Student: One residue stands out at this site: an arginine at the edge of a mostly greasy surface. The target is a Fis family transcriptional regulator from Mycobacteroides abscessus, and these are the starting sequences.

Target: MNSAESEVAKVKAVINDESAAFTTRVAQASLSTALDVWLKRIARRQVTTTQRARLLRAIERGTAPETMDVQLLHSALLRAAGYDERAAAIAAIEAGATPRDLWTIWGVTPQAVSQRLRSHQRPDTKSATGHKQAAQQRNSSKRAK

Starting binder, 63 residues: SFMEEHRKAIVDIIMLVGEGDPNAEKVHNDNYARFMSIPGLSEKEAEKIKSTFKQLYKLLFAD

Here is the predicted structure of the unmutated complex.
Amino acid sequence: MNSAESEVAKVKAVINDESAAFTTRVAQASLSTALDVWLKRIARRQVTTTQRARLLRAIERGTAPETMDVQLLHSALLRAAGYDERAAAIAAIEAGATPRDLWTIWGVTPQAVSQRLRSHQRPDTKSATGHKQAAQQRNSSKRAK
Amino acid sequence: SFMEEHRKAIVDIIMLVGEGDPNAEKVHNDNYARFMSIPGLSEKEAEKIKSTFKQLYKLLFAD
């Protein structure tokens, strides 16, 4: 790639990612980064580039034995960075994680996990039931004292 | 904004660990100190910074 084409590609990357560059980089790297963190810190495994790519695809599909641990870590990293962690948490659960695994790695209460995983579900309850009973204020009849 | 800078710092630390950068822990600690030193932090902001960086340290650096 010549120098002019390289500069154009750099400018286009900045423009395309400017408004969401941070989010896009995290989304592109979040599972991939979670896998790298897990390999380096927890599994202490060295893998070739090809092995890593195959492992990442298998984790994405939920078929790798490593899926639970990597998606647990992935959810915790997303949560720490302020991104929506629920898809990664669900992927970990589908791979065998318990609610206890989640509140442990998130560092929160069991109730916080339950509330977080239900927050986008359609609750069958309206908040405070918008049709509150409009109790009429009753004037007590005076005079009779 | 404060929250966007906070998020960027956390993402940078995570990426450095994923890349195997030997300075990742220093960058974490420096950012924790930087954010805790902001004048006029509310109690809520300070607690958010502390809880987030403490959990992040546990995930990335602690055994």

The arginine is the target's Arg41. What meets it?

Tutor: Backbone does. At the end of the binder's third helix, Leu60, Phe61 and Ala62 hydrogen-bond to Arg41 through their backbones. Nearby, binder Leu59 covers target Leu73, Ala76, Leu77 and Ile105, while the binder's first helix runs along target Phe22, Val26, Ala29, Thr33 and the Ala80-Ala81 stretch. The structures and the binding effects we discuss are plausible, but they are computed, not measured. A mutant predicted to bind better becomes the parent; otherwise the parent stays.

Student: The first mutant has four substitutions: arginine 7 to asparagine, methionine 15 to tryptophan, glutamine 55 to glutamate and alanine 62 to isoleucine. Claim: it and the parent bind about equally. True or false?

Tutor: False; the mutant is predicted to bind far worse. Arg7 lies against target Tyr83, but Asn7 reaches only Ala81. Met15 sits on Ala29, whereas Trp15 just grazes Thr33. Gln55 loses its side-chain hydrogen bond to the backbone of Ile105, and residue 62 loses its backbone bond to Arg41. Tryptophan may be too bulky for Met15's place, but the four changes can't be separated.

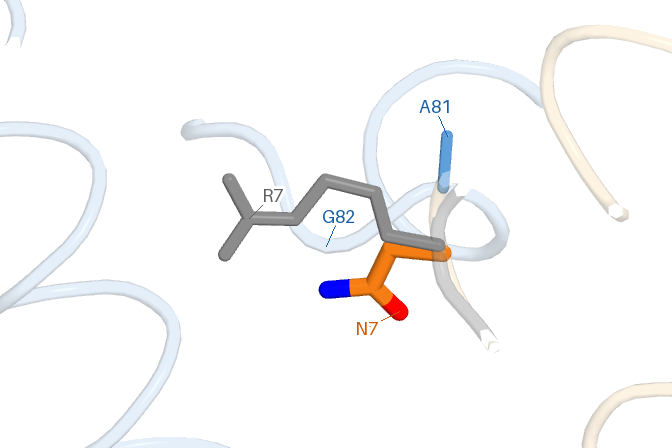
Arginine 7 to asparagine, with the old binder laid onto the new pose: old side chain gray, new one orange, target Ala81 and Gly82 blue. Here and below, any dashes link polar atoms that lie close in one sampled model; the text goes by what most predictions agree on, which may be fewer bonds.

Student: Next, lysine 8 to leucine, isoleucine 10 to leucine, valine 17 to leucine and glycine 20 to alanine. Does this mutant bind the target more tightly than the parent does?

Tutor: No, far less tightly, by prediction. In the parent, Lys8 lies on target Phe22, Ile10 covers Ala80 and Ala81, and Val17 and Gly20 make slight contact with Val37 and Lys40. For the mutant, the model settles on no trustworthy placement, so there are no new contacts to compare. All four changes are modest in chemistry, and nothing here shows which one does the harm.

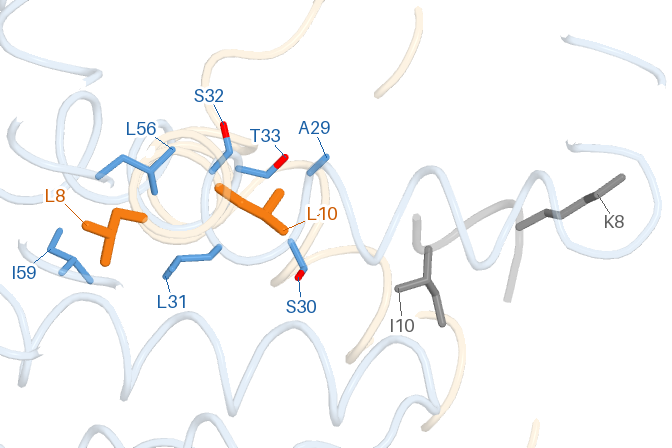
Isoleucine 10 to leucine and lysine 8 to leucine, with the mutant laid onto the earlier pose, near target Ala29, Ser30, Leu31, Ser32, Thr33, Leu56 and Ile59.

Student: Now glutamate 4 to alanine, alanine 9 to valine, valine 17 to glutamine and phenylalanine 61 to tryptophan. Do they weaken or strengthen the association with the target?

Tutor: They weaken it greatly, according to the model. Residues 4 and 9 have no lasting contact before or after. Gln17 moves onto target Thr33, and Val11 picks up Tyr83. Against that, the backbones of residues 60 and 61 lose their hydrogen bonds to Arg41, Ile10 leaves Ala80, and Leu59 leaves Ile105. The lost grip around Arg41 probably matters, though its cause within the set is unresolved.

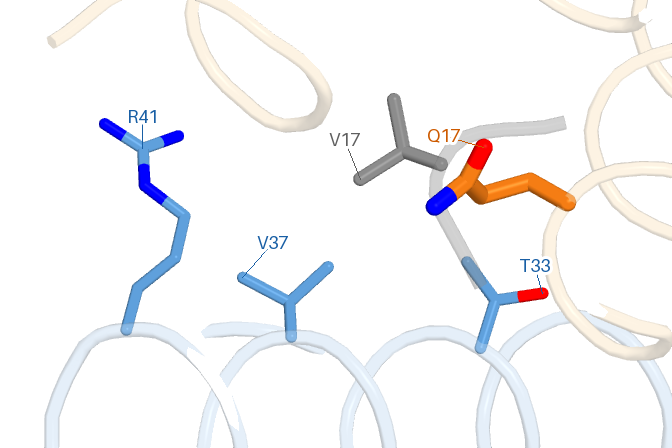
Valine 17 to glutamine, with target Thr33, Val37 and Arg41.

Student: Another four: methionine 15 to tryptophan, leucine 59 to glutamate, leucine 60 to alanine and aspartate 63 to glutamate. Claim: this mutant and the parent bind about equally. True or false?

Tutor: False; it is expected to bind far worse. The binder shifts to a different pose. Leu59 gives up its greasy neighbors, and Glu59 instead forms a salt bridge with target Arg100 and touches Trp103. Ala60 also lies on Trp103, having left Leu77, while Trp15 ends up on Arg86. Residue 63 loses its slight touch on Arg41. A charge at 59 suits the original greasy pocket poorly, which may help explain the shift, but the set stays unseparated.

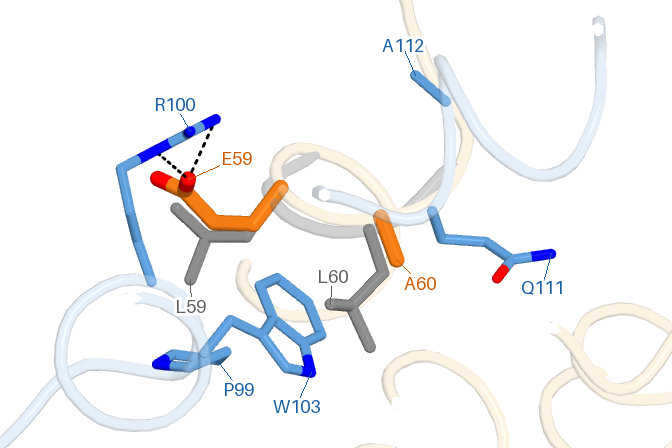
Leucine 59 to glutamate and leucine 60 to alanine, with the old binder laid onto the new pose, near target Pro99, Arg100, Trp103, Gln111 and Ala112.

Student: A single substitution now: serine 51 to arginine, on the third helix. Does it bind the target more tightly than the parent does?

Tutor: Yes, more tightly, by prediction, so it becomes the parent. Ser51 has no steady contact, and Arg51 gains only a light one with target Gly107. The longer side chain reaches farther, but so faint a contact hardly accounts for the gain.

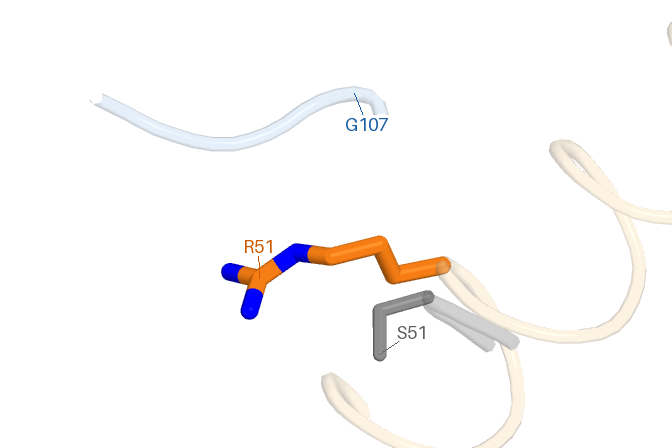
Serine 51 to arginine, with target Gly107.

Student: On that parent: lysine 8 to leucine, isoleucine 10 to alanine, asparagine 29 to aspartate and lysine 48 to tyrosine. Do they weaken or strengthen the association?

Tutor: They strengthen it, in the model's view, and this mutant is the new parent. Lys8 has no steady contact in this parent, while Leu8 covers target Phe22, a sensible greasy match. Ala10 keeps Ala81 but gives up Ala80, which Gln55 and Leu56 now cover. Arg7 gains Gly82, and Tyr48 brushes it. Residue 29 touches nothing either way. The credit belongs to the set, not to any one member.

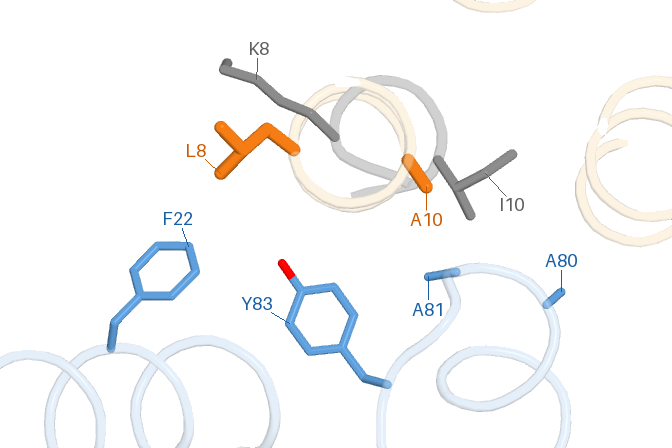
Isoleucine 10 to alanine and lysine 8 to leucine, with target Phe22, Ala80, Ala81 and Tyr83.

Student: Valine 27 to isoleucine, on the second helix. Claim: the mutant and the parent bind about equally. True or false?

Tutor: True, about equally, as predicted, so the parent stays. Neither side chain touches the target. The backbones of Leu60 and Phe61 do regain hydrogen bonds to Arg41, yet no clear benefit follows. Adding one small greasy group away from the interface plausibly changes little.

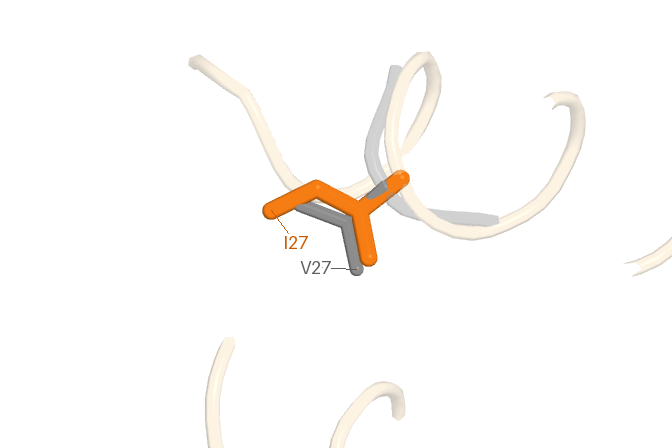
Valine 27 to isoleucine; no target residue is close enough to be drawn.

Student: Arginine 7 to isoleucine, isoleucine 14 to tyrosine, valine 17 to alanine and leucine 60 to aspartate. Does this mutant bind more tightly than the parent does?

Tutor: No, it is predicted to bind far less tightly. In the parent, Arg7 lies on target Gly82 and Tyr83, Ile14 on Ser30, Thr33 and Leu77, Val17 on Thr33, and Leu60 on Leu77. The mutant yields no reliable pose. Putting a negative charge at 60, beside greasy Leu77, is a likely problem, but any of the four could contribute.

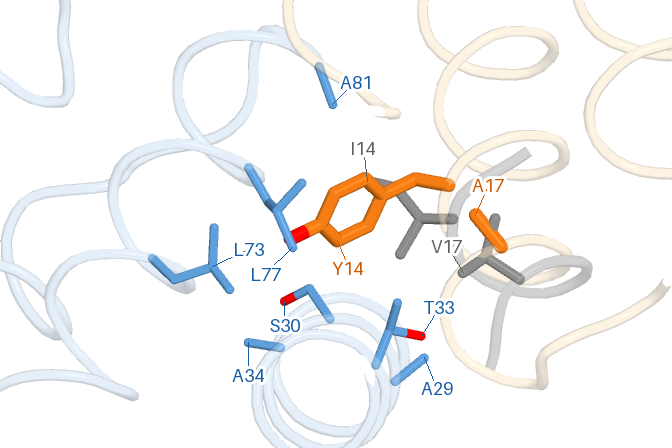
Isoleucine 14 to tyrosine and valine 17 to alanine, with the mutant laid onto the earlier pose, near target Ala29, Ser30, Thr33, Ala34, Leu73, Leu77 and Ala81.

Student: What about leucine 60 to lysine alone? Does it weaken or strengthen the association?

Tutor: It weakens it greatly, by prediction, and here the effect belongs to one substitution. Leu60 rests on target Leu77; with Lys60, the model can't place the binder dependably. A charged side chain is a poor replacement for a greasy one beside leucine, which is the likely reason.

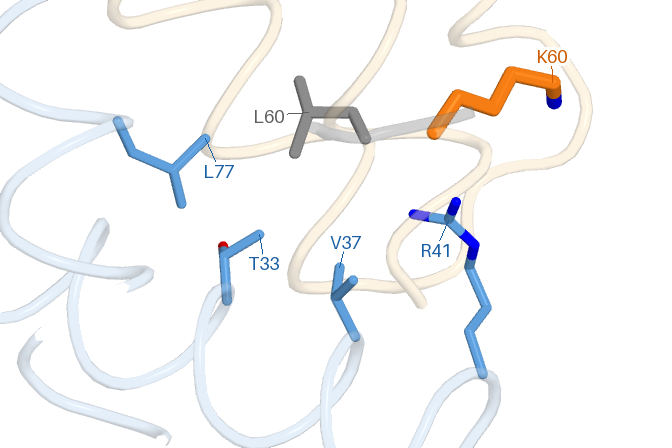
Leucine 60 to lysine, with the mutant laid onto the earlier pose, near target Thr33, Val37, Arg41 and Leu77.

Student: Then methionine 15 to threonine, leucine 60 to tryptophan, phenylalanine 61 to methionine and alanine 62 to glutamine. Claim: this mutant and the parent bind about equally. True or false?

Tutor: False; the mutant is modelled as binding far worse. The parent has Met15 on target Ala29, Leu60 on Leu77, Phe61 lightly against Arg41, and Ala62 bonded to Arg41 through its backbone. No dependable pose replaces these. Trp60 is still greasy but much larger, so size may matter as well as polarity, though this set can't prove it.

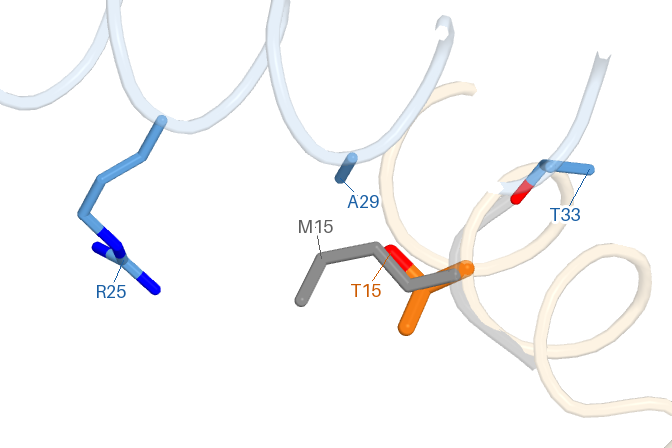
Methionine 15 to threonine, with the mutant laid onto the earlier pose, near target Arg25, Ala29 and Thr33.

Student: Leucine 8 to glycine, alone. Does it bind more tightly than the parent does?

Tutor: No, less tightly, by prediction. Leu8 covers target Phe22, and Gly8 has no steady contact. With no side chain, glycine can't offer Phe22 a greasy partner, which fits the loss.

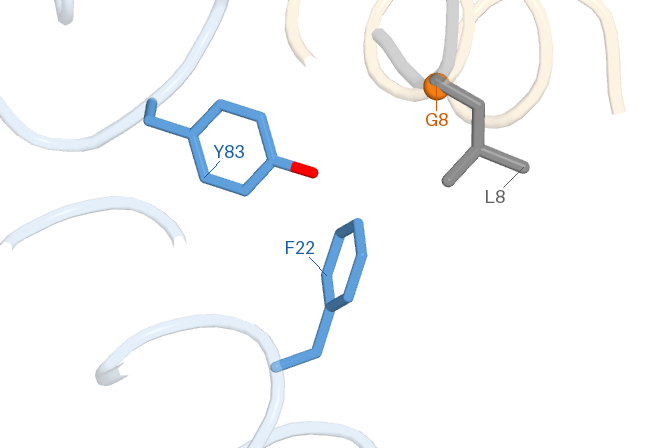
Leucine 8 to glycine, with target Phe22 and Tyr83.

Student: Arginine 7 to glutamine, alone. Does it weaken or strengthen the association?

Tutor: It weakens it, the model predicts, although the contacts don't show why. Gln7 stays on target Gly82 and Tyr83 and even adds a side-chain hydrogen bond to the backbone of Gly82. What disappears is arginine's positive charge, and that may be what counts.

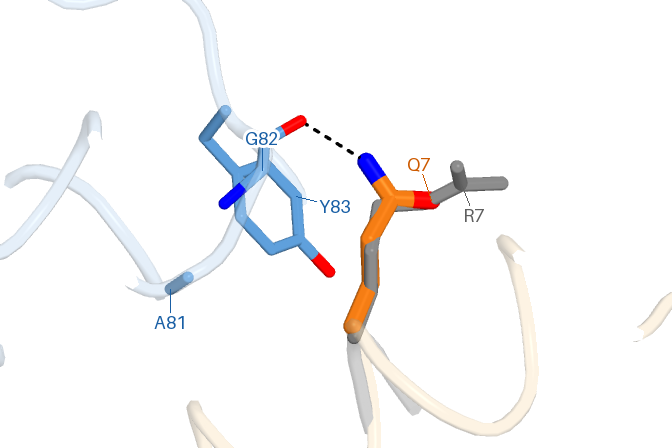
Arginine 7 to glutamine, with target Ala81, Gly82 and Tyr83.

Student: Lysine 58 to arginine, near the end of the third helix. Claim: the mutant and the parent bind about equally. True or false?

Tutor: True, about equally, as computed. Lys58 makes slight contact with target Arg41, while Arg58 hydrogen-bonds through its side chain to the backbone of Ile105. The positive charge is kept, and the extra bond brings no clear predicted gain.

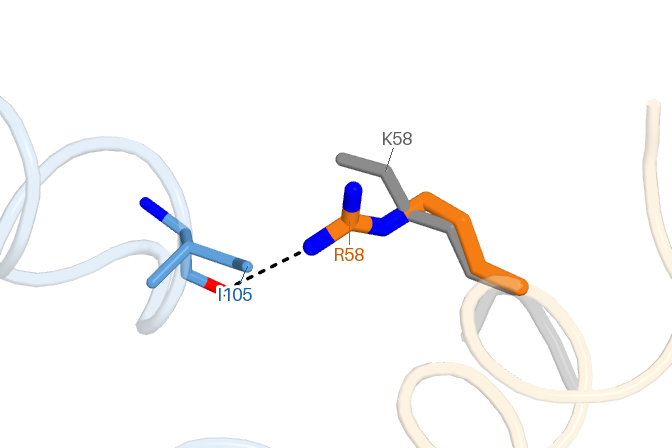
Lysine 58 to arginine, with target Ile105.

Student: Alanine 10 to methionine. Does it bind more tightly than the parent does?

Tutor: No, just as tightly, by prediction. Ala10 touches target Ala81, and Met10 covers both Ala80 and Ala81. Both side chains are greasy, and Gln55 and Leu56 already cover Ala80 in the parent, so the added reach may be redundant.

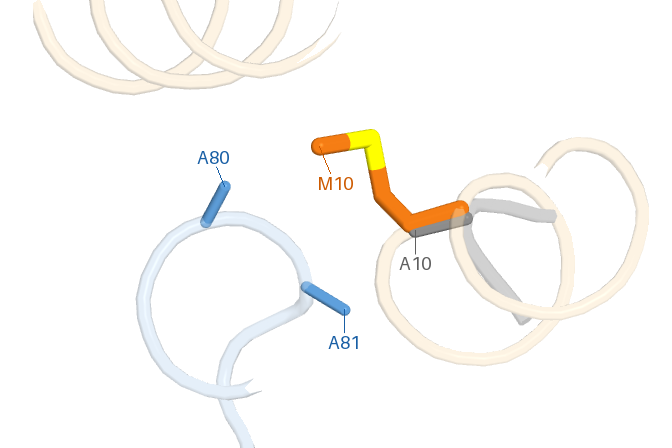
Alanine 10 to methionine, with target Ala80 and Ala81.

Student: Arginine 51 back to serine. Does that weaken or strengthen the association?

Tutor: Neither, according to the prediction. In this parent, neither residue has a steady contact with the target. So the earlier gain from Arg51 doesn't show up in this background, and the contacts don't say why.

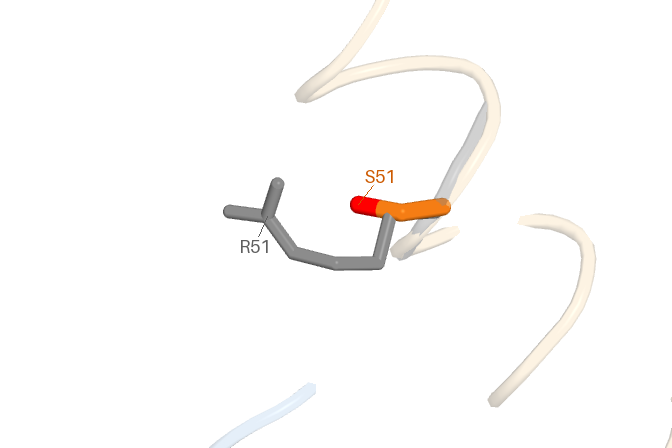
Arginine 51 to serine, with the old binder laid onto the new pose; no target residue is close enough to be drawn.

Student: Glycine 18 to tyrosine, at the end of the first helix. Claim: the mutant and the parent bind about equally. True or false?

Tutor: False; the mutant is expected to bind far worse. Gly18 lightly touches target Thr33 and Asp36, and with Tyr18 no trustworthy pose remains. A large ring probably doesn't fit where glycine sits so close to the target.

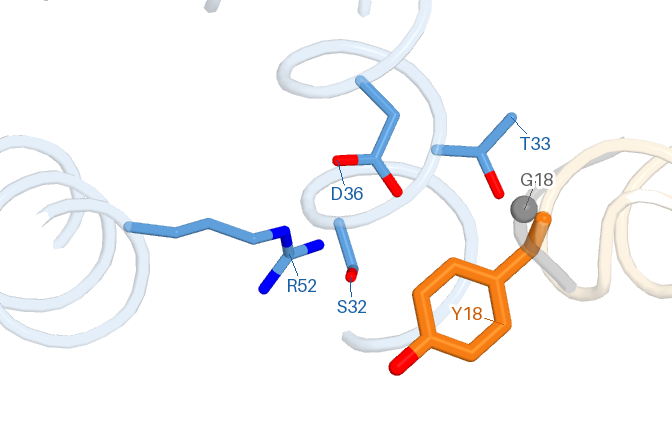
Glycine 18 to tyrosine, with target Ser32, Thr33, Asp36 and Arg52.

Student: So which design is the overall best?

Tutor: The parent that carries arginine 51, leucine 8, alanine 10, aspartate 29 and tyrosine 48. It is predicted to bind far better than the starting design.

Final binder: SFMEEHRLAAVDIIMLVGEGDPNAEKVHDDNYARFMSIPGLSEKEAEYIKRTFKQLYKLLFAD

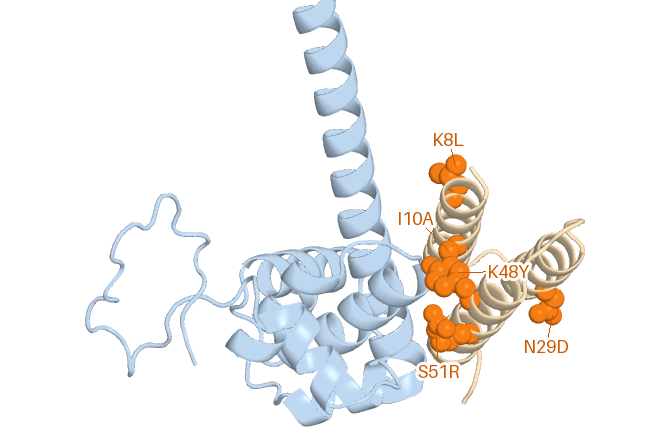
The whole final complex, target pale blue and binder pale orange, with the side chains that differ from the start as orange spheres.

Student: What does this target want from a binder?

Tutor: The predictions favor a greasy first helix and a greasy end to the third. Leucine at 60, against target Leu77, is the firmest lesson: lysine alone is predicted to be ruinous, and alanine, aspartate and tryptophan appear only in sets that fail badly. Leu59 fills the pocket of Leu73, Ala76, Leu77 and Ile105, and the one set that puts a charge there loses that pose. Leucine at 8 suits Phe22 and is favored over glycine. Position 10 accepts alanine or methionine against the alanines.

Keep arginine at 7, since glutamine alone is predicted to cost binding, and keep glycine at 18, where tyrosine is far too much. Ile14, Met15 and Val17 make useful-looking contacts along Ala29 and Thr33. Their replacements fare badly, but always in company, so caution is wiser than a rule. Leave the chain end free to meet Arg41 through its backbone. Positions 27, 51 and 58 look forgiving for the swaps tried in the final background. Above all, avoid charge beside Leu77 and bulk beside Thr33 and Asp36, and don't count on an extra hydrogen bond to improve predicted binding by itself.